The target was a DUF393 domain-containing protein from Pseudomonadota.

Target sequence: MIKVFYDGKCGLCTKEINHYKKIAPKNIFSWIDITEIDQSVIAKENLDVISCLKALHVKDNNDKLHIGIDAFIIIWSQLNRWRKLATIVKLPLIYNFAKIIYSLFAKWRFNRLDHCKIK

Starting nanobody (VHH) sequence: EVQLLESGGGEVQPGGSLRLSCAASGFTIDTDGSHWYRQAPGKQREWVSTIFSDGSTYYASSVKGRFTISRDNAKNTLYLQMSSLRAEDTAVYYCAKNEMDDHWMSLYQYWGQGTLVTVKP

The predicted pose of the binder on its target:
Amino acid sequence: MIKVFYDGKCGLCTKEINHYKKIAPKNIFSWIDITEIDQSVIAKENLDVISCLKALHVKDNNDKLHIGIDAFIIIWSQLNRWRKLATIVKLPLIYNFAKIIYSLFAKWRFNRLDHCKIK
Amino acid sequence: EVQLLESGGGEVQPGGSLRLSCAASGFTIDTDGSHWYRQAPGKQREWVSTIFSDGSTYYASSVKGRFTISRDNAKNTLYLQMSSLRAEDTAVYYCAKNEMDDHWMSLYQYWGQGTLVTVKP
Repeated sequence: MIKVFYDGKCGLCTKEINHYKKIAPKNIFSWIDITEIDQSVIAKENLDVISCLKALHVKDNNDKLHIGIDAFIIIWSQLNRWRKLATIVKLPLIYNFAKIIYSLFAKWRFNRLDHCKIK
Repeated sequence: EVQLLESGGGEVQPGGSLRLSCAASGFTIDTDGSHWYRQAPGKQREWVSTIFSDGSTYYASSVKGRFTISRDNAKNTLYLQMSSLRAEDTAVYYCAKNEMDDHWMSLYQYWGQGTLVTVKP
């Protein structure tokens, strides 16, 4: 199964993930809220709590880790209506632009969420 | 350049103890999780223990109560204190660390070269 590690305390992230849950084929995805699970699960997956809060993490069927825009590309490629978006975003110039946009959004989101702030 | 260098492996009798060290360079080990893995001959690499940036620690059930993970942030070094060693603990032990590039939101996964621990019957 494709494992999706998402931030369940991020309202915007949760809205997006819930949409994908509704339209996803059954038995394709395992949706893992990193804020609700035992951190030993994160440890076993060779993942990090802070990194998962900064960007979406996805492990594909080969246990290969993808983060950020690459993680979304994996998800979109499995959703019929979104498959064309995955193909378009993979184009070289569009991919680089999408990475920049995602990086700016992820930084903004991480800096504004209280559960991400650790003194 | 990011490097992880394990040391402290060797031969030990059952019931013995060893302390593994993992010296990190090119980044700080306290920024996110730091992990120990092991791989016995002919087997898949298995997770052993993790320490996260807040100091919380987690262990595989096979080593819980016998192994202790720690770090020294001043020395930028990760440790694994192994006690009550058994023959099944014989493996190459690897430290692992992930580093995220906040500019591109890219993740780099780093592994050490490994250090051999042999528990002789």

All structures and effects described here were predicted by computation, and none was tested in the laboratory.

The first design made the change His103→Phe in the binder's CDR3 (numbering runs sequentially along each chain), where the histidine's backbone had hydrogen-bonded to target Ser103. Predicted affinity fell sharply, and the starting sequence remained the current lead. No reliable binding pose emerged. Since phenylalanine offers the same backbone groups, the cause may have been the effect of a nonpolar ring on the loop's shape.

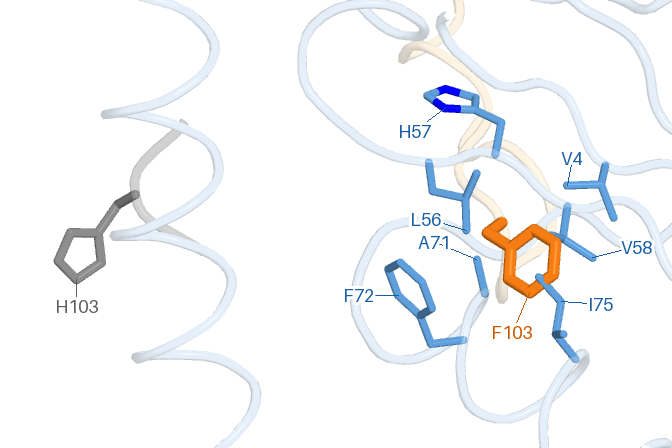
His103→Phe, overlaid on the earlier pose near target Leu56, His57 and Phe72, with the old side chain gray, the new one orange and target residues blue. Here and below, any dashes link polar atoms that lie close in one sampled model; the discussion ignores those that don't recur across predictions.

Asn98→Glu changed a CDR3 residue that hydrogen-bonded to target Asp48 and to the backbone of target Asn46. The result was a large fall in predicted affinity. The binder could not be placed with confidence, plausibly because glutamate lacks the amide's hydrogen-bond donor and would bring negative charge toward Asp48.

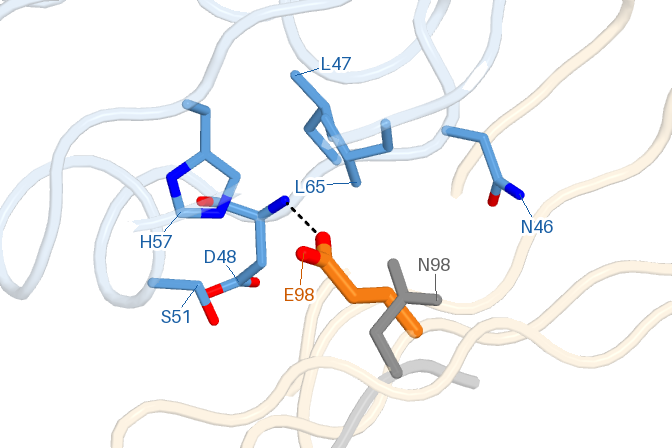
Asn98→Glu beside target Asn46, Leu47 and Asp48.

Met100, also in CDR3, lay against target Ser51 and Lys54. With Met100→Tyr, predicted affinity fell far below that of the current lead. The new contacts were uncertain, but a rigid ring may fit poorly where a flexible methionine can follow the surface.

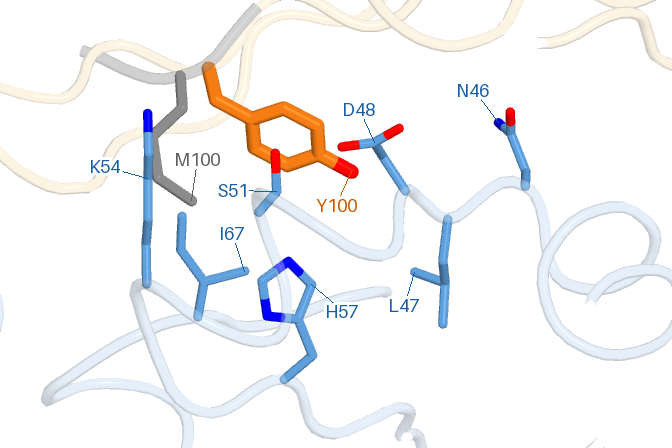
Met100→Tyr with target Ser51, Lys54 and Ile67.

The next design combined Phe52→Trp/Leu107→Gln. In CDR2, Phe52 rested on target Gln39, Ile42, Ala43 and Val49, while Leu107 in CDR3 met target Leu65 and Ile67. Predicted affinity fell steeply, and no dependable complex was found. Either the larger ring or the polar amide could have disturbed a largely hydrophobic contact.

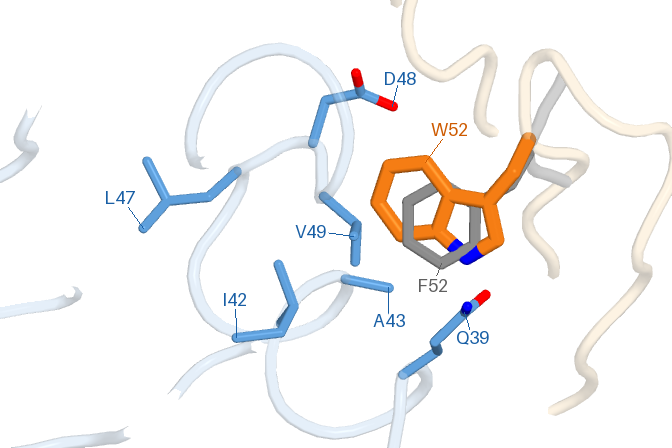
Phe52→Trp among target Gln39, Ile42, Ala43 and Val49.

Gly33→Tyr added a side chain in CDR1, where the glycine backbone formed a hydrogen bond with target Asp48. This design suffered a large fall in predicted affinity and had no convincing pose. Glycine permits close approach and unusual backbone angles, and the loop may have needed either to reach the aspartate.

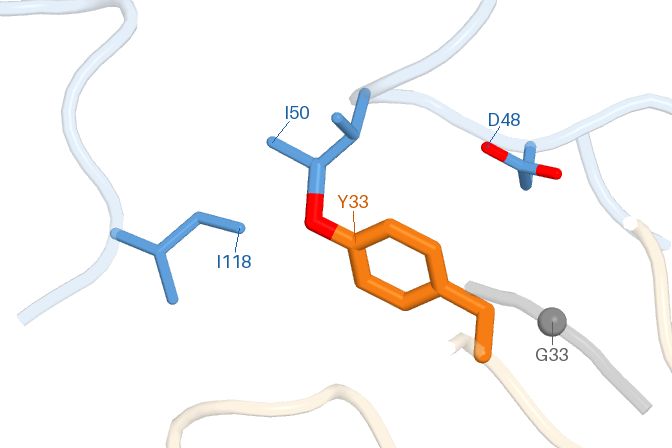
Gly33→Tyr near target Asp48 and Ile50.

Phe52→Tyr/Tyr58→Met altered two aromatic residues of CDR2. Phe52 covered the patch around target Ile42 and Val49, and Tyr58 lay on target Gln39 and Ser40, hydrogen-bonding to the former. Predicted affinity fell a long way, leaving the binding mode unresolved. A hydroxyl added at a nonpolar contact and the loss of the ring at position 58 were both possible causes.

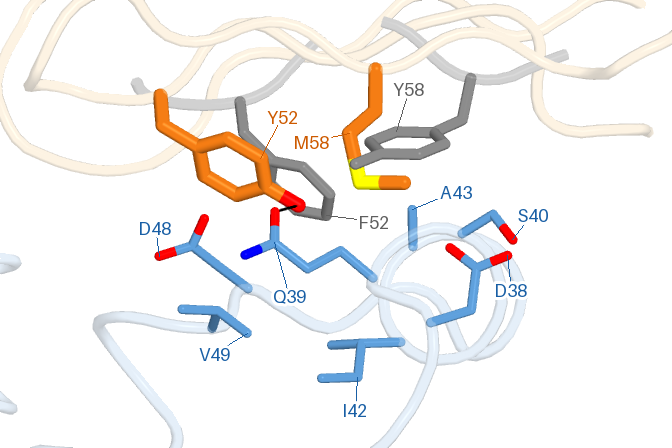
Phe52→Tyr/Tyr58→Met with target Gln39, Ser40, Ile42 and Val49.

Gln109→Phe replaced a CDR3 residue that only grazed target Asn46 and Leu65. A steep fall in predicted affinity followed, with no trustworthy pose. The glutamine's sparse contacts did not explain so large an effect.

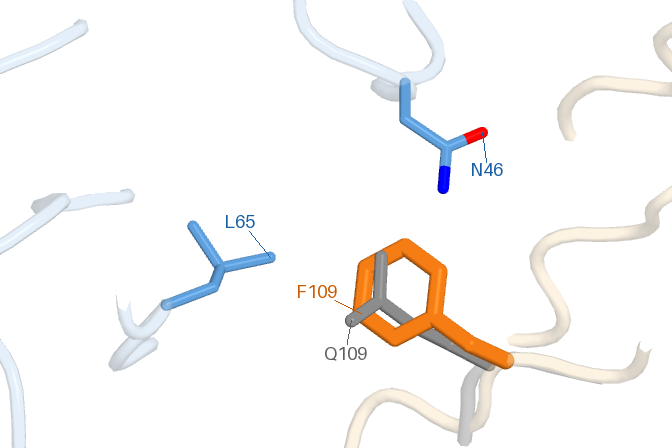
Gln109→Phe beside target Asn46 and Leu65.

Asp32→His/Met105→Tyr involved both CDR1 and CDR3. Asp32 hydrogen-bonded to target Ser51 and sat against the like-charged target Asp48, while Met105 touched target Tyr102, Ser103 and Ala106. Predicted affinity fell heavily, and the complex could not be modelled reliably. Any relief of charge repulsion was apparently outweighed, though the cost could not be assigned to either change.

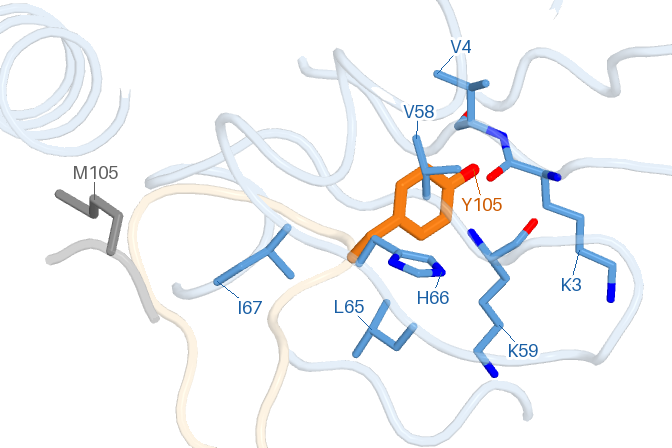
Met105→Tyr, overlaid on the earlier pose near target Val58, Leu65 and Ile67.

In Asn98→Ser/Asp102→Leu, the binder gave up the amide that bonded to target Asn46 and Asp48, along with an aspartate that formed a salt bridge with target Lys54 and a backbone hydrogen bond to target Lys107. Again predicted affinity fell sharply. No firm pose was available to inspect, but serine may have been too short to replace the amide, and leucine could not pair with a charge.

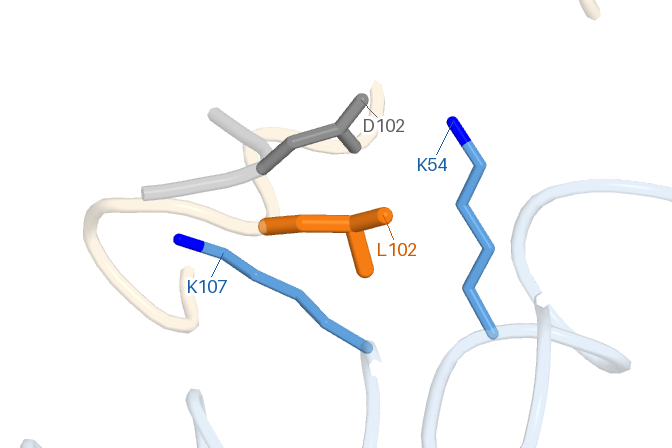
Asp102→Leu, overlaid on the earlier pose with target Lys54 and Lys107.

Trp104→Ser removed a large CDR3 ring that leaned on target Ile100, at a position whose backbone bonded to target Ser103. Predicted affinity was essentially unchanged, and the change was not kept. The serine only brushed target Lys99. Elsewhere, binder Thr50 and Ser53 gained hydrogen bonds to target Ala43 and Asp48, respectively, while binder Tyr58 lost its bond to target Gln39, so gains and losses may have cancelled.

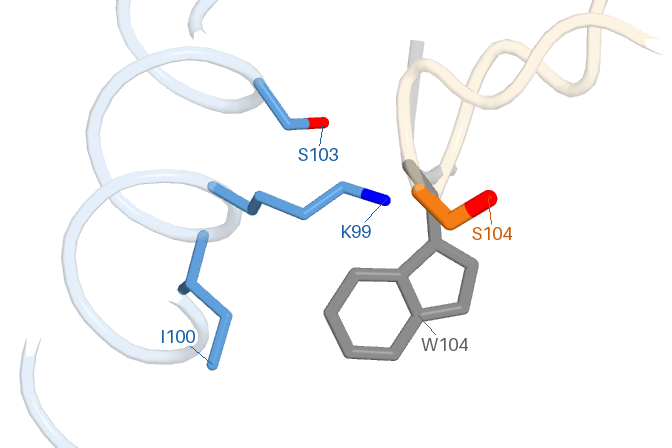
Trp104→Ser near target Lys99, Ile100 and Ser103.

Tyr58→Asn/Met100→Leu exchanged the ring lying on target Gln39 and Ser40 for a short amide, and the methionine on target Ser51 and Lys54 for a branched chain. The fall in predicted affinity was large, and no pose was credible. Both positions had figured in earlier losses, so either could have been responsible.

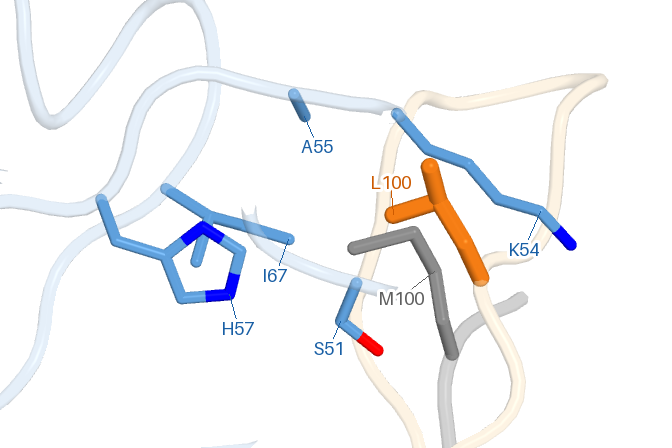
Met100→Leu with target Ser51, Lys54 and Ile67.

His103→Gln returned to the binder residue whose backbone bonded to target Ser103. Predicted affinity held about level, and the starting sequence stayed the current lead. Glutamine made only glancing contact with target Ser103 and Lys107. Set beside the phenylalanine result, this suggested that the imidazole was dispensable and that a polar replacement was easier to accommodate.

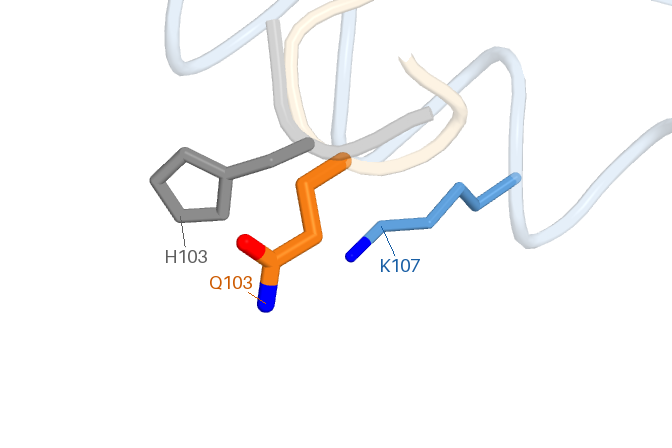
His103→Gln beside target Lys107.

Phe52→Val shrank the side chain that spanned target Gln39, Ile42, Ala43 and Val49. On this change alone, predicted affinity fell drastically and the pose became uncertain. Valine is hydrophobic but probably too short to cover the patch. The designs with tryptophan or tyrosine here were also consistent with a preference for phenylalanine, although each carried a second change.

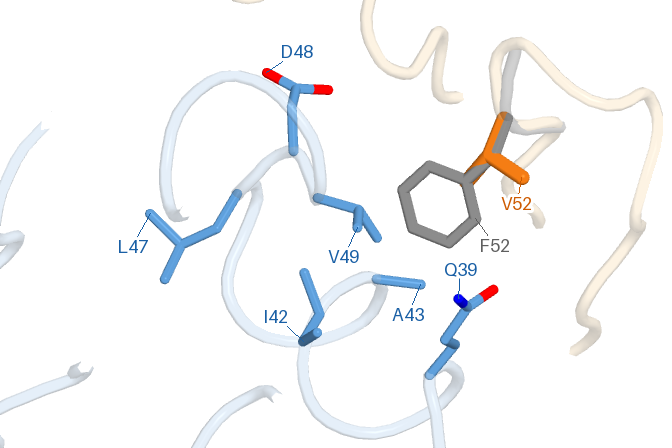
Phe52→Val, overlaid on the earlier pose among target Gln39, Ile42, Ala43 and Val49.

Asp32→Ser/Leu107→Phe replaced the aspartate next to target Asp48 and Ser51 and the leucine on target Leu65 and Ile67. Predicted affinity fell. Ser32 scarcely reached Asp48 and made no bond to Ser51, while Phe107 kept the leucine's partners. Binder Ser106 also lost its hydrogen bond to target Lys99. These losses may have outweighed the removal of a repulsive charge and the gains elsewhere, but neither change was tested alone.

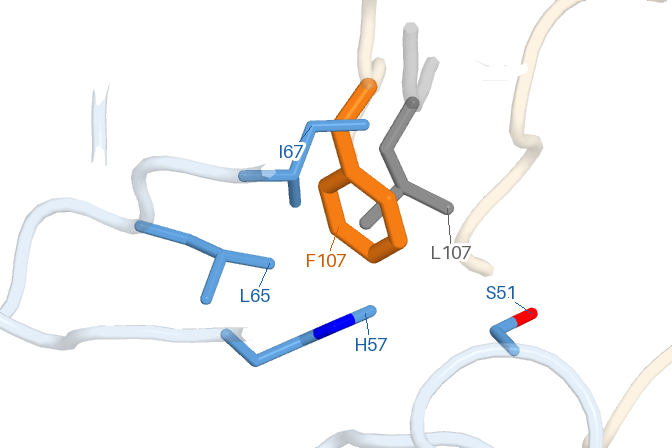
Leu107→Phe with target His57, Leu65 and Ile67.

His35→Tyr enlarged a CDR1 residue that touched target Asn46 and hydrogen-bonded to target Asp48. This brought a fall in predicted affinity, so the current lead was still the starting sequence. Tyrosine lay against target Asn46 and Leu47 and bonded to the Leu47 backbone instead of Asp48. Although further contacts appeared elsewhere, they seemingly did not repay the lost bond to the aspartate.

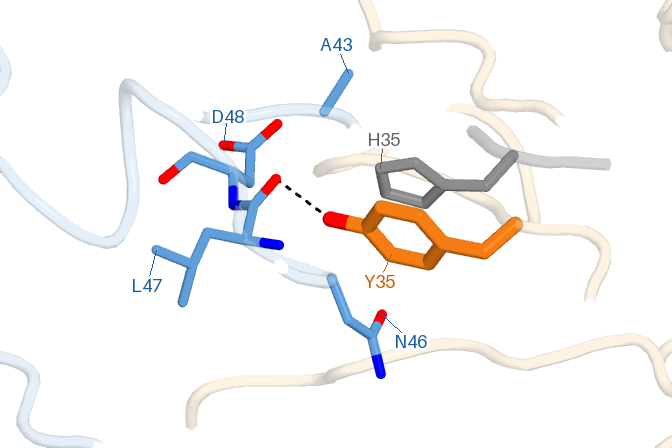
His35→Tyr among target Ala43, Asn46, Leu47 and Asp48.

Leu107→Gly removed the side chain that rested on target Leu65 and Ile67. Predicted affinity rose, and this design became the current lead. Glycine kept little contact with that pair, but binder His35 gained packing against target Ala43 and Leu47 and a hydrogen bond to the Ala43 backbone. Meanwhile, binder Asp102 lost its salt bridge to target Lys54, and binder Trp104 left target Ile100. The benefit probably came from a wider resettling of the interface, since the local contacts did not account for it.

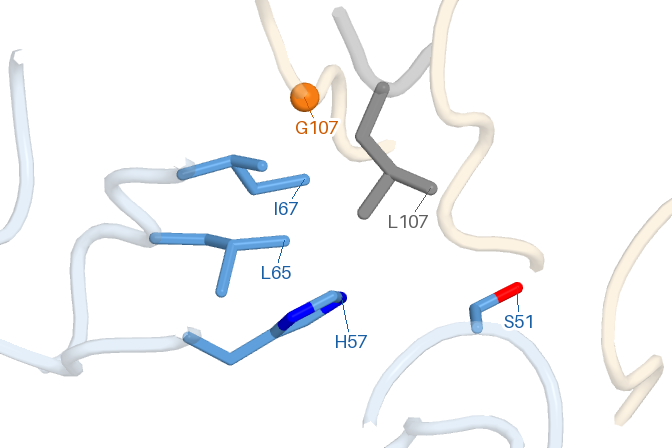
Leu107→Gly near target His57, Leu65 and Ile67.

Built on the glycine design, Tyr58→His/Gly107→Ile changed the tyrosine that bonded to target Gln39 and touched Ser40, together with the glycine that hardly met target Leu65 and Ile67. Predicted affinity rose further, and both changes passed into the current lead. His58 touched Gln39 without a hydrogen bond, Ile107 restored packing on Leu65 and Ile67, and binder Asn98 lost its packing on target Asn46. Isoleucine, which branches closer to the backbone than leucine, may have suited this hydrophobic patch better, but its contribution could not be separated from that of the histidine.

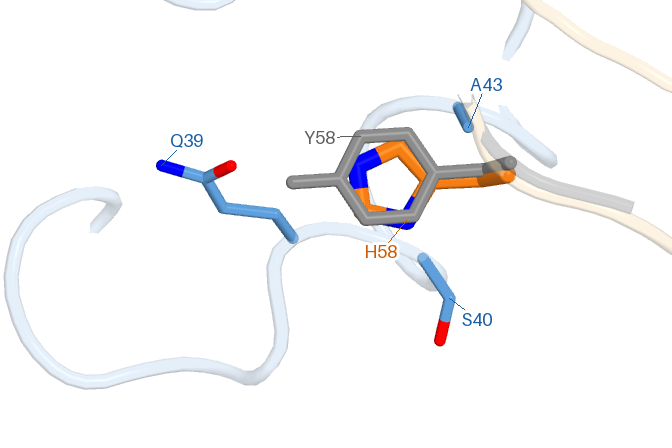
Tyr58→His beside target Gln39, Ser40 and Ala43.

His103→Asn/Trp104→Gln placed two amides in CDR3. In the current lead, the His103 backbone still bonded to target Ser103, and Trp104 now lay among target Lys54, Ala106, Lys107 and Phe110. Predicted affinity fell sharply, and the pair was discarded. Asn103 preserved the backbone bond, but Gln104 retained only Lys54, and binder His35 and Tyr37 lost hydrogen bonds to the target backbone. The tryptophan, replaceable by serine in the starting design, may have mattered more in its new seat, although an effect of the asparagine could not be excluded.

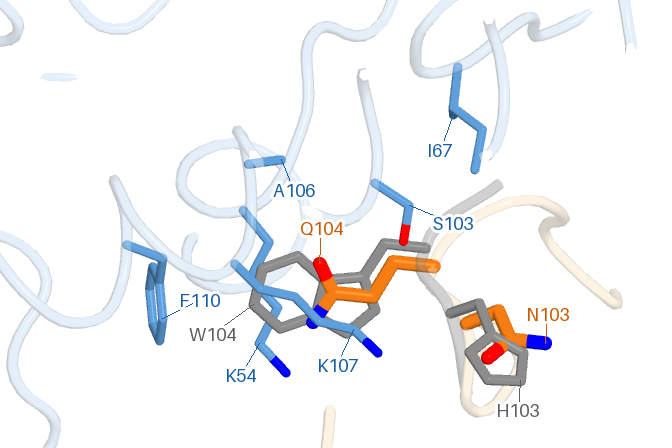
His103→Asn/Trp104→Gln with target Lys54, Ser103, Ala106, Lys107 and Phe110.

The best design overall differed from the start by Tyr58→His/Leu107→Ile, reached by way of glycine at position 107. Its predicted affinity was far above that of the starting nanobody, and its interface was modelled with confidence.

Final sequence: EVQLLESGGGEVQPGGSLRLSCAASGFTIDTDGSHWYRQAPGKQREWVSTIFSDGSTHYASSVKGRFTISRDNAKNTLYLQMSSLRAEDTAVYYCAKNEMDDHWMSIYQYWGQGTLVTVKP

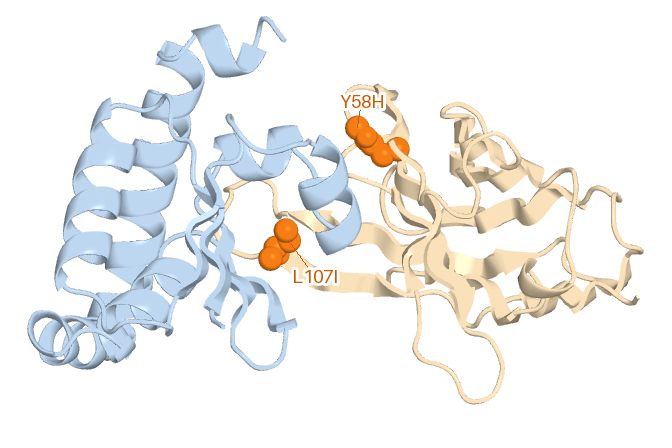
The final complex, with the target pale blue, the binder pale orange and the side chains of binder His58 and Ile107 as orange spheres.

Taken together, the predictions favored a binder that met target Asn46, Asp48 and the nearby backbone with closely fitted hydrogen-bonding groups. In the best design these came from binder Gly33, His35, Tyr37, Thr50, Ser53 and Asn98, with Asp32 bonding to target Ser51 despite the neighboring like charge. On the nonpolar surfaces, they favored phenylalanine at binder position 52 over target Ile42, Ala43 and Val49, and isoleucine at 107 on target Leu65 and Ile67, in combination with histidine at 58 against target Gln39. The rest of the preferred CDR3 had a flexible methionine at 100, a polar residue such as histidine at 103 and, in the final arrangement, tryptophan at 104 reaching target Phe110. The salt bridge to target Lys54 was not required.

The predictions argued against tyrosine at binder positions 33, 35 and 100, phenylalanine at 103 and 109, glutamate at 98 and valine at 52. Every design that introduced phenylalanine, tyrosine or tryptophan lost predicted affinity, which suggested that this surface rewarded a close fit more than added aromatic bulk.